# Fitting an antibody to a Toprim domain-containing protein

This site asks a binder to do several chemical jobs at once: hydrogen-bond to a strand's backbone, cover nonpolar side chains, and accommodate nearby charges of both signs. The target is a Toprim domain-containing protein from a Candidatus Woesearchaeota archaeon, and the binder is an antibody Fv. Every structure and binding outcome here is computed rather than measured.

Target: MEQLNQLKNLKNDEIIVVEGKNDMRALRKLGIDSSIFLLNNRYKSLVERSESLAKSSRVILLLDTDQKGQELTKQMQNHLKDQGVHVNTKLGKTLLRTAGCRTVESLASVLNKTG

Starting design: VH: QVQLVQSGAEVKKPGSSVKVSCKASGGTFGIYAIGWVRQAPGQGLEWVGSVIPVWGTINYARKFQGRVTITADKSSNIAYMELTSLRFEDTAVYYCARFTLVDIPLGIQLTGSRRQVWGQGTTVTVSS VL: QSALTQPPSASGSPGQSVTISCTGTYNDLGDYSFVSWYQQHAGKVPKLMIFEDELRASGVPDRFSGSKSGNTASLTVSGLQAEDEADYYCSSWDVSLDALVFGGGTKLTVL

The predicted pose of the binder on its target:
């Protein structure tokens, strides 16, 4: 799967942002080993770090594609772009659509029979 | 594939200082931490501290606070650990390793990862 | 920072299973902490076996498994082989210390 391979081979200046610990665990079971930032009850930790992210990081925003997840994605994307951070939302949306699920935490069970 | 290559063995007198280097080769540090772990002869693993080179974030274990300085040079991809006022019990192998960052509500943690990279170790001997 | 307690030794015969415990507090083994397990043969660099409580590192056989429940983590080695004889260390981030901590280590002997 092309999107999964892209996530496994991220550049050194790329990080993944997911909503919670179960999402991160699902990605780890799929072999994604990059640094992962959890949304810290809304935006606190990303806001505090956004200056560093703008200079040295590209964010892959990988959130659920249900209605709540779409709203969160738009809100986070707008905030990070306002801070000058490069944000990719397409990779995550395409991965979930291709896998046939709407939640990040279900990706491992859908894509990885041993995980 | 990134590898971590450390500086060579050191023999030091009590009261002196040592500075061990850890160079990333085959790539940059990236958005990871470089952590320092030591092991005295016949003893277990002991955390010394870390740096997140991209942000300059530094962490020291309490035992070493005041005697250790950890730095990183992003342009050369070298991290350093300097330990001062050396004692006989500082005789150990000093390792650097790369740790993944995980951001949680309580802050950033350092954790292992599937292909964690360790340096080969630097033996520091403190003797008179 | 030695809040993690391991038994100093463990043993088993070839083919048996051995479980090594790692006990800490909520601050180092609770809900927001991630446990790693390292194997170290004499004179060698430590090798990560388990990360994030239960995930096997690259190249680690599936007879090594990890778990965490409450403030206790466990490493189970099934189908013991002679090469499993080594020191084993647990490690986690202690949120109160804001630092990584290691257990004291367990010497596993294969009889």

Numbering runs sequentially along each chain, not by an antibody scheme. Binder residues are marked heavy or light; unmarked residues belong to the target. Each mutant is compared with the parent, the best design so far, which changes only where stated.

## 1. Heavy L101->N and heavy V102->W

With these substitutions, is binding tightened or loosened?

Prediction: Greatly loosened, by the look of it. In the parent's CDR-H3, the heavy L101 backbone hydrogen-bonds to S35 and I36, while heavy V102 rests against M24. The mutant cannot be placed reliably on the target, so its contacts offer no explanation.

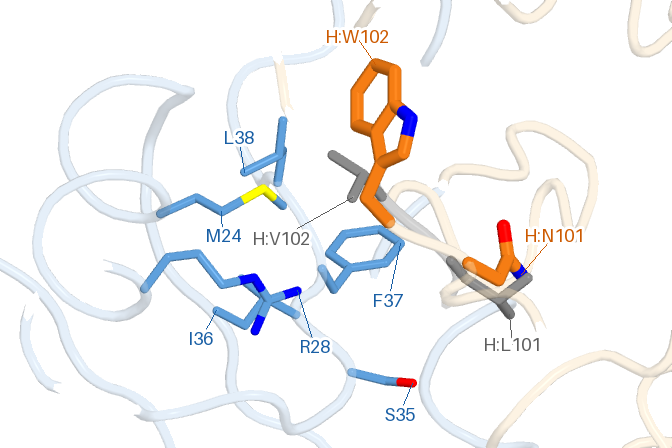
Heavy L101->N and heavy V102->W near M24, S35 and I36, with old side chains gray, new ones orange and target residues blue. Dashes in these pictures mark polar contacts in a single prediction; a bond that most other predictions lack is treated as absent in the text.

## 2. Heavy I31->P and light G30->D

Is binding diminished in this mutant?

Prediction: No, it is greatly enhanced, and this becomes the parent. In CDR-H1, proline keeps isoleucine's contacts with I15 and S35 but gives up N12, D13 and S57. The binder shifts, gaining backbone hydrogen bonds from heavy G30 to L10 and K11, and from heavy P105 to N41. Proline may stiffen the loop helpfully, though light D30 could contribute despite having no lasting contact.

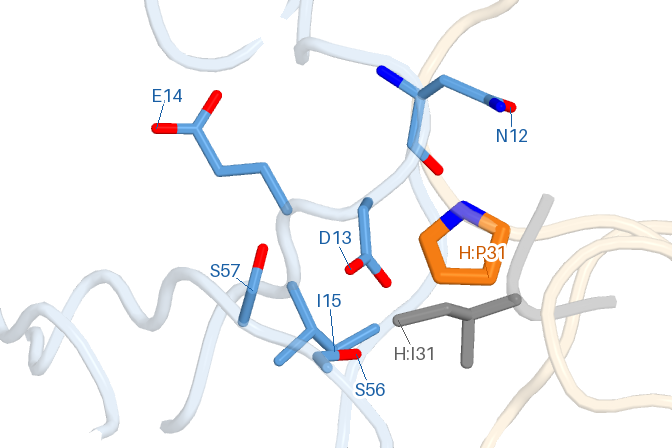
Heavy I31->P near N12, D13 and I15.

## 3. Heavy R114->K and light L55->V

Is this mutant going to bind worse?

Prediction: Yes, much worse. Heavy R114 forms a salt bridge with D33 and a hydrogen bond to the R28 backbone. Lysine loses both, keeping only a backbone bond to D33. Light V55 still meets R28 as leucine does, so the likelier cause is losing arginine's branched tip, which can engage two partners.

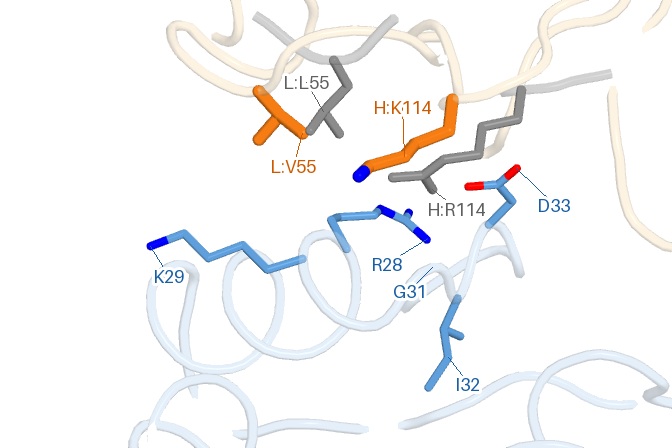
Heavy R114->K and light L55->V near R28 and D33.

## 4. Heavy L101->P and heavy V102->F

Should I prioritize this pair when choosing binders to make?

Prediction: No, deprioritize it; binding falls sharply. Proline has no backbone NH to donate, and heavy L101's bonds to S35 and I36 disappear. The binder moves, with heavy F102 against L38 where valine meets M24. Broken strand pairing is a plausible cause, though the added bulk may also matter.

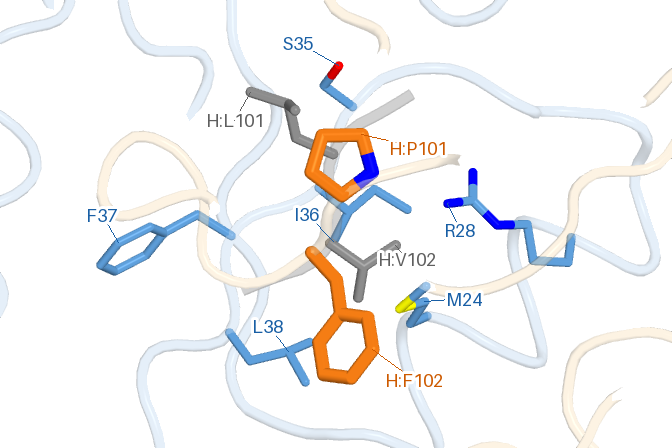
Heavy L101->P and heavy V102->F near M24, S35, I36 and L38.

## 5. Heavy G30->N and light F51->Y

Do these substitutions tighten or loosen binding?

Prediction: They appear to loosen it greatly. Heavy G30's backbone bonds to L10 and K11 give way to a glancing contact with N12. In the framework, light F51 lies against D33, whereas tyrosine only grazes D33 and R28. Either the loss of glycine's flexibility or the added hydroxyl could be responsible.

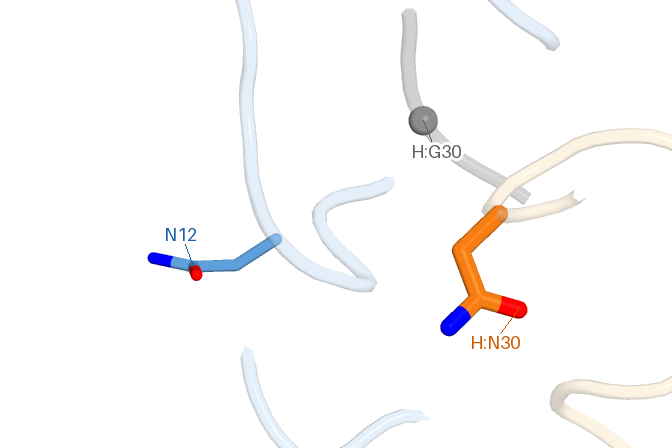
Heavy G30->N near N12, with the old binder overlaid on the new pose.

## 6. Heavy V54->S

Is binding diminished by this substitution?

Prediction: No, it is essentially undiminished. Heavy V54 in CDR-H2 sits against D13, which the smaller serine hardly reaches. Heavy G30's bonds to L10 and K11 also vanish, suggesting that neither they nor valine's contact is essential.

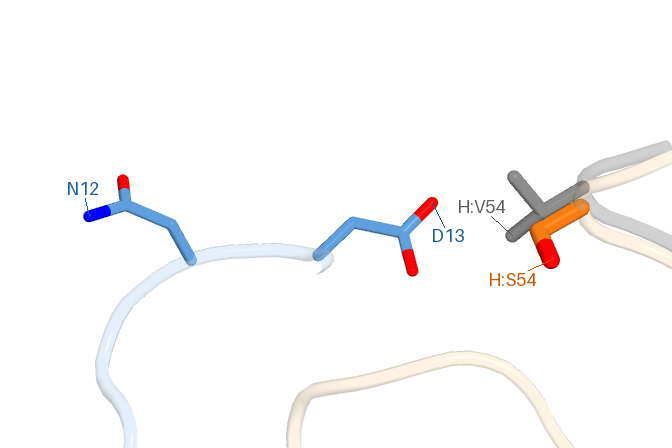
Heavy V54->S near N12 and D13.

## 7. Heavy W55->V

Will this mutant bind the target worse?

Prediction: Yes, far worse. Heavy W55 in CDR-H2 covers F37 and K55 and hydrogen-bonds to the K55 backbone. Valine meets S52 and L53 instead, and the binder shifts. A short aliphatic side chain probably cannot replace the ring's broad surface and polar group.

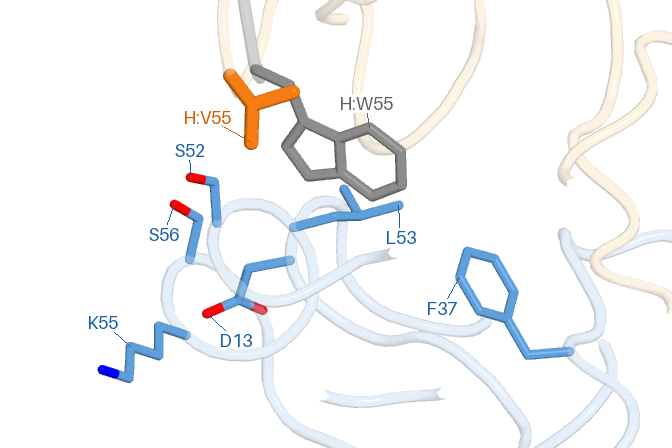
Heavy W55->V near F37, S52, L53 and K55.

## 8. Heavy P31->N and light E54->W

Should this mutant get priority?

Prediction: No; binding falls. Heavy N31 trades proline's I15 contact for hydrogen bonds to the backbone of N12, D13 and E14. In CDR-L2, light E54's salt bridge with R25 is lost, and tryptophan merely brushes K29. The new bonds apparently fail to repay the lost charge pair or loop rigidity.

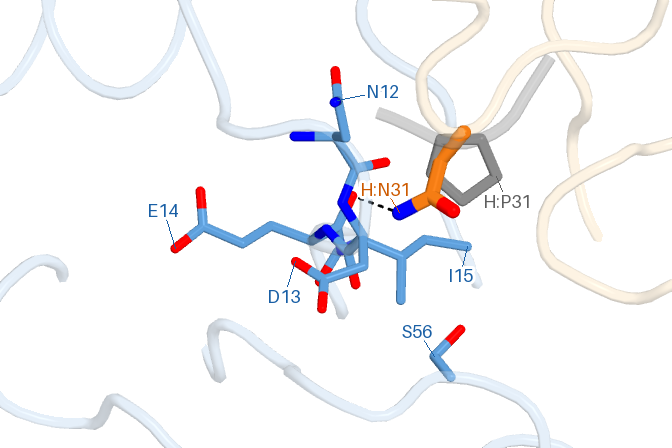
Heavy P31->N near N12, D13, E14 and I15.

## 9. Heavy Y32->G and light D31->N

With this pair, is binding tighter or looser?

Prediction: Looser, it seems. Heavy Y32 has no stable target contact, and glycine only skims S35. Light N31 keeps aspartate's backbone bond to K21. These contacts explain little; a floppier CDR-H1 or less negative charge near K21 might be the cost.

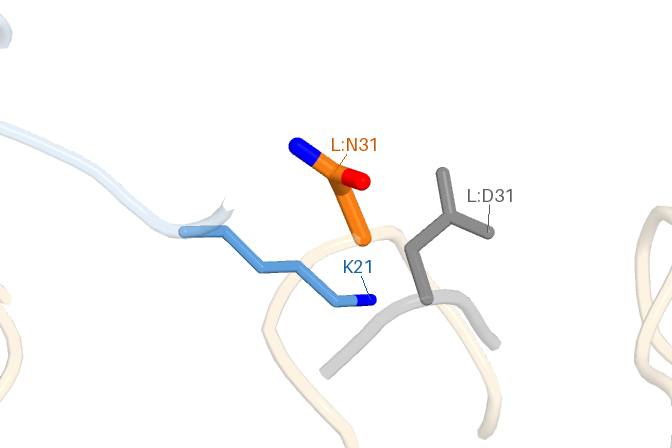
Light D31->N beside K21.

## 10. Heavy W55->Y

Is binding diminished in this mutant?

Prediction: No, it is enhanced, and this becomes the parent. Tyrosine stays against K55 and adds S56, giving up tryptophan's F37 contact and its hydrogen bond to K55. Heavy D103 gains a backbone bond to R49. Set beside valine's result, this suggests that the position favors an aromatic ring, with the smaller one fitting better.

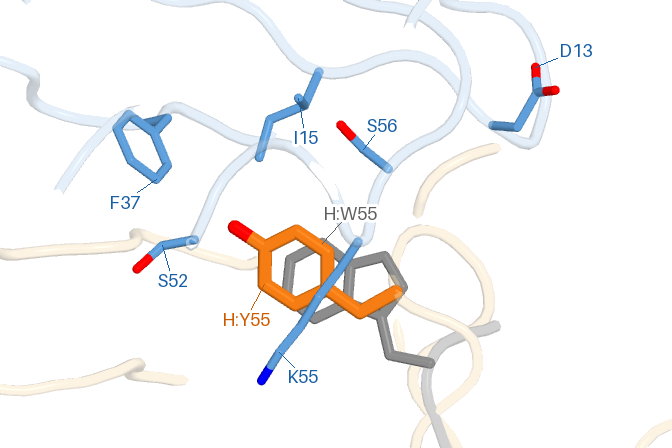
Heavy W55->Y near F37, K55 and S56.

## 11. Heavy D103->K and light Y32->W

Is this mutant going to bind worse?

Prediction: Yes, worse. Heavy K103 preserves aspartate's backbone pairing with I36 and L38 but loses its salt bridge and backbone bond to R49. The binder shifts, and light W32 touches L38 and N40 where tyrosine touches K21 and L38. Reversing the charge beside an arginine is the likelier problem.

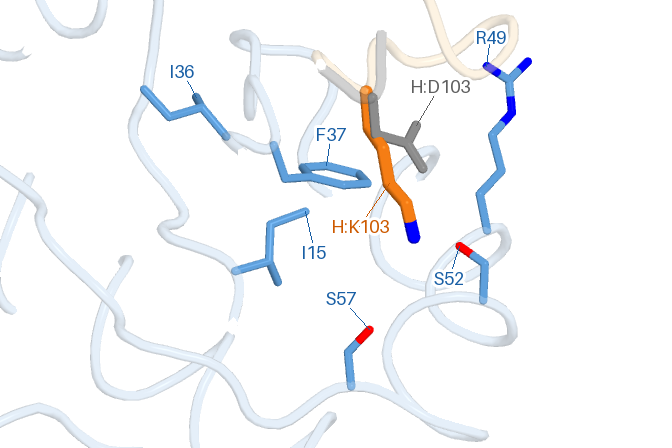
Heavy D103->K near I15, I36, F37 and R49.

## 12. Heavy V54->T and light Y32->W

Should I prioritize these substitutions?

Prediction: No particular reason; binding is about unchanged. Heavy T54 leaves D13 and scarcely reaches K55, while light W32 keeps tyrosine's contacts with K21 and L38. Unless the two effects cancel, tryptophan is tolerated here, which further implicates heavy D103->K in mutant 11.

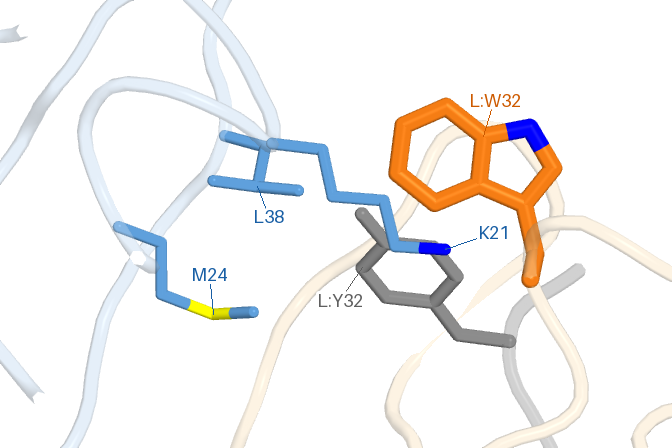
Light Y32->W near K21, M24 and L38.

## 13. Heavy L101->V and light F51->Y

Is binding tightened or loosened here?

Prediction: Loosened, by the look of it. Heavy V101 retains the backbone bonds to S35 and I36 but loses leucine's packing against S35. Light Y51 again makes only faint contact with D33, and heavy R114 loses its bonds to D33 and R28. The tyrosine hydroxyl may disturb that cluster, although neither substitution is tested alone.

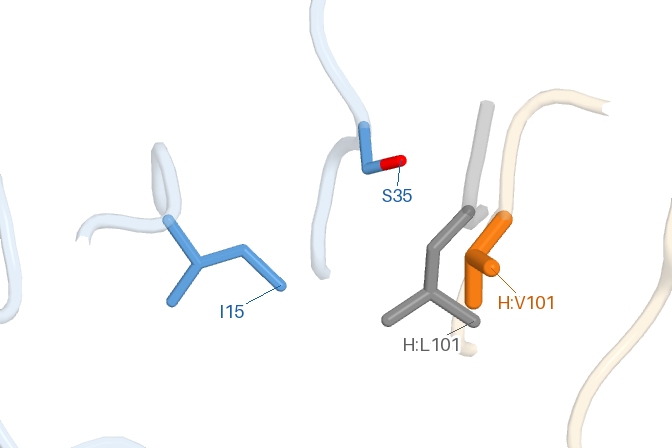
Heavy L101->V near I15 and S35.

## 14. Heavy Y55->Q and heavy D103->E

Does this pair diminish binding?

Prediction: Yes, severely. Heavy Q55 loses tyrosine's hold on K55 and S56. Heavy E103 still pairs with I36 and L38, but the binder shifts and aspartate's bonds to R49 are gone. The missing ring may hurt, as may the extra methylene that repositions the carboxylate.

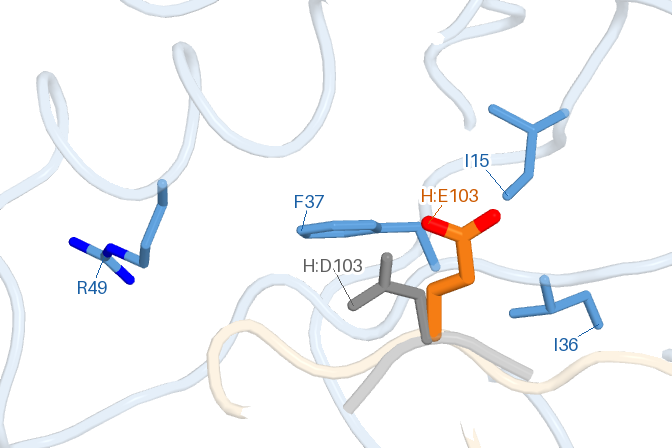
Heavy D103->E near I36, F37 and R49.

## 15. Heavy T100->I and heavy I104->T

Will this mutant bind worse?

Prediction: No, better, and it becomes the parent. Heavy I100 remains peripheral, adding faint contacts with R28 and S34 to threonine's with D33 and S35. Heavy T104 keeps isoleucine's backbone bond to R49 and adds packing against L38. Elsewhere, heavy Y55 gains a hydrogen bond to S52, and heavy V54 reaches I15. The loops may be settling more snugly, but neither substitution can take sole credit.

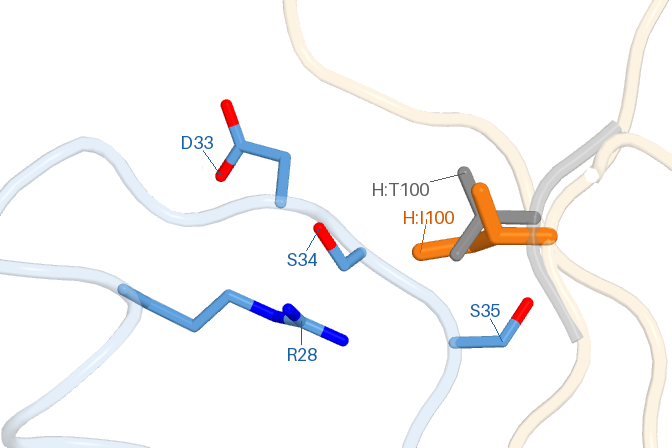
Heavy T100->I near R28, D33, S34 and S35.

## What the predictions favor

Mutant 15 is the best design overall, with a confidently modeled interface and far better predicted binding than the start. It carries heavy I31->P, heavy W55->Y, heavy T100->I, heavy I104->T and light G30->D.

Final design: VH: QVQLVQSGAEVKKPGSSVKVSCKASGGTFGPYAIGWVRQAPGQGLEWVGSVIPVYGTINYARKFQGRVTITADKSSNIAYMELTSLRFEDTAVYYCARFILVDTPLGIQLTGSRRQVWGQGTTVTVSS VL: QSALTQPPSASGSPGQSVTISCTGTYNDLDDYSFVSWYQQHAGKVPKLMIFEDELRASGVPDRFSGSKSGNTASLTVSGLQAEDEADYYCSSWDVSLDALVFGGGTKLTVL

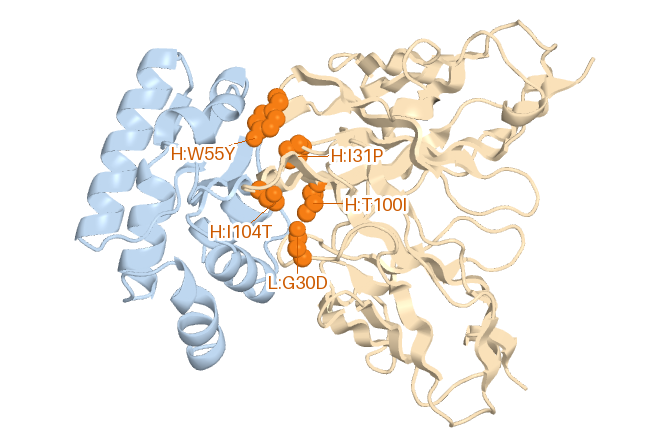
The final complex, with the target pale blue, the binder pale orange and side chains that differ from the start as orange spheres.

The predictions favor a CDR-H3 whose backbone pairs with the target from S35 to L38, through heavy L101 and heavy D103, with compact, nonpolar heavy V102 covering M24 and L38. Around this core they favor closely fitted charges: the short aspartate of heavy D103 for R49, and heavy R114 for D33. The clearest single preference is for an aromatic at heavy 55, where tyrosine does best.

In the modeled complex, the rings of light Y32 and light F34 cover K21, light F51 lies against D33, and acidic light E52 pairs with R28. Heavy P31 with light D30, and heavy I100 with heavy T104, are supported only as pairs. Heavy 54 appears to tolerate small polar residues.

The predictions disfavor removing the ring at heavy 55. On the weaker evidence of paired substitutions, they also disfavor replacing heavy L101, enlarging heavy V102, lengthening heavy D103 or reversing its charge, and placing lysine at heavy 114 or tyrosine at light 51.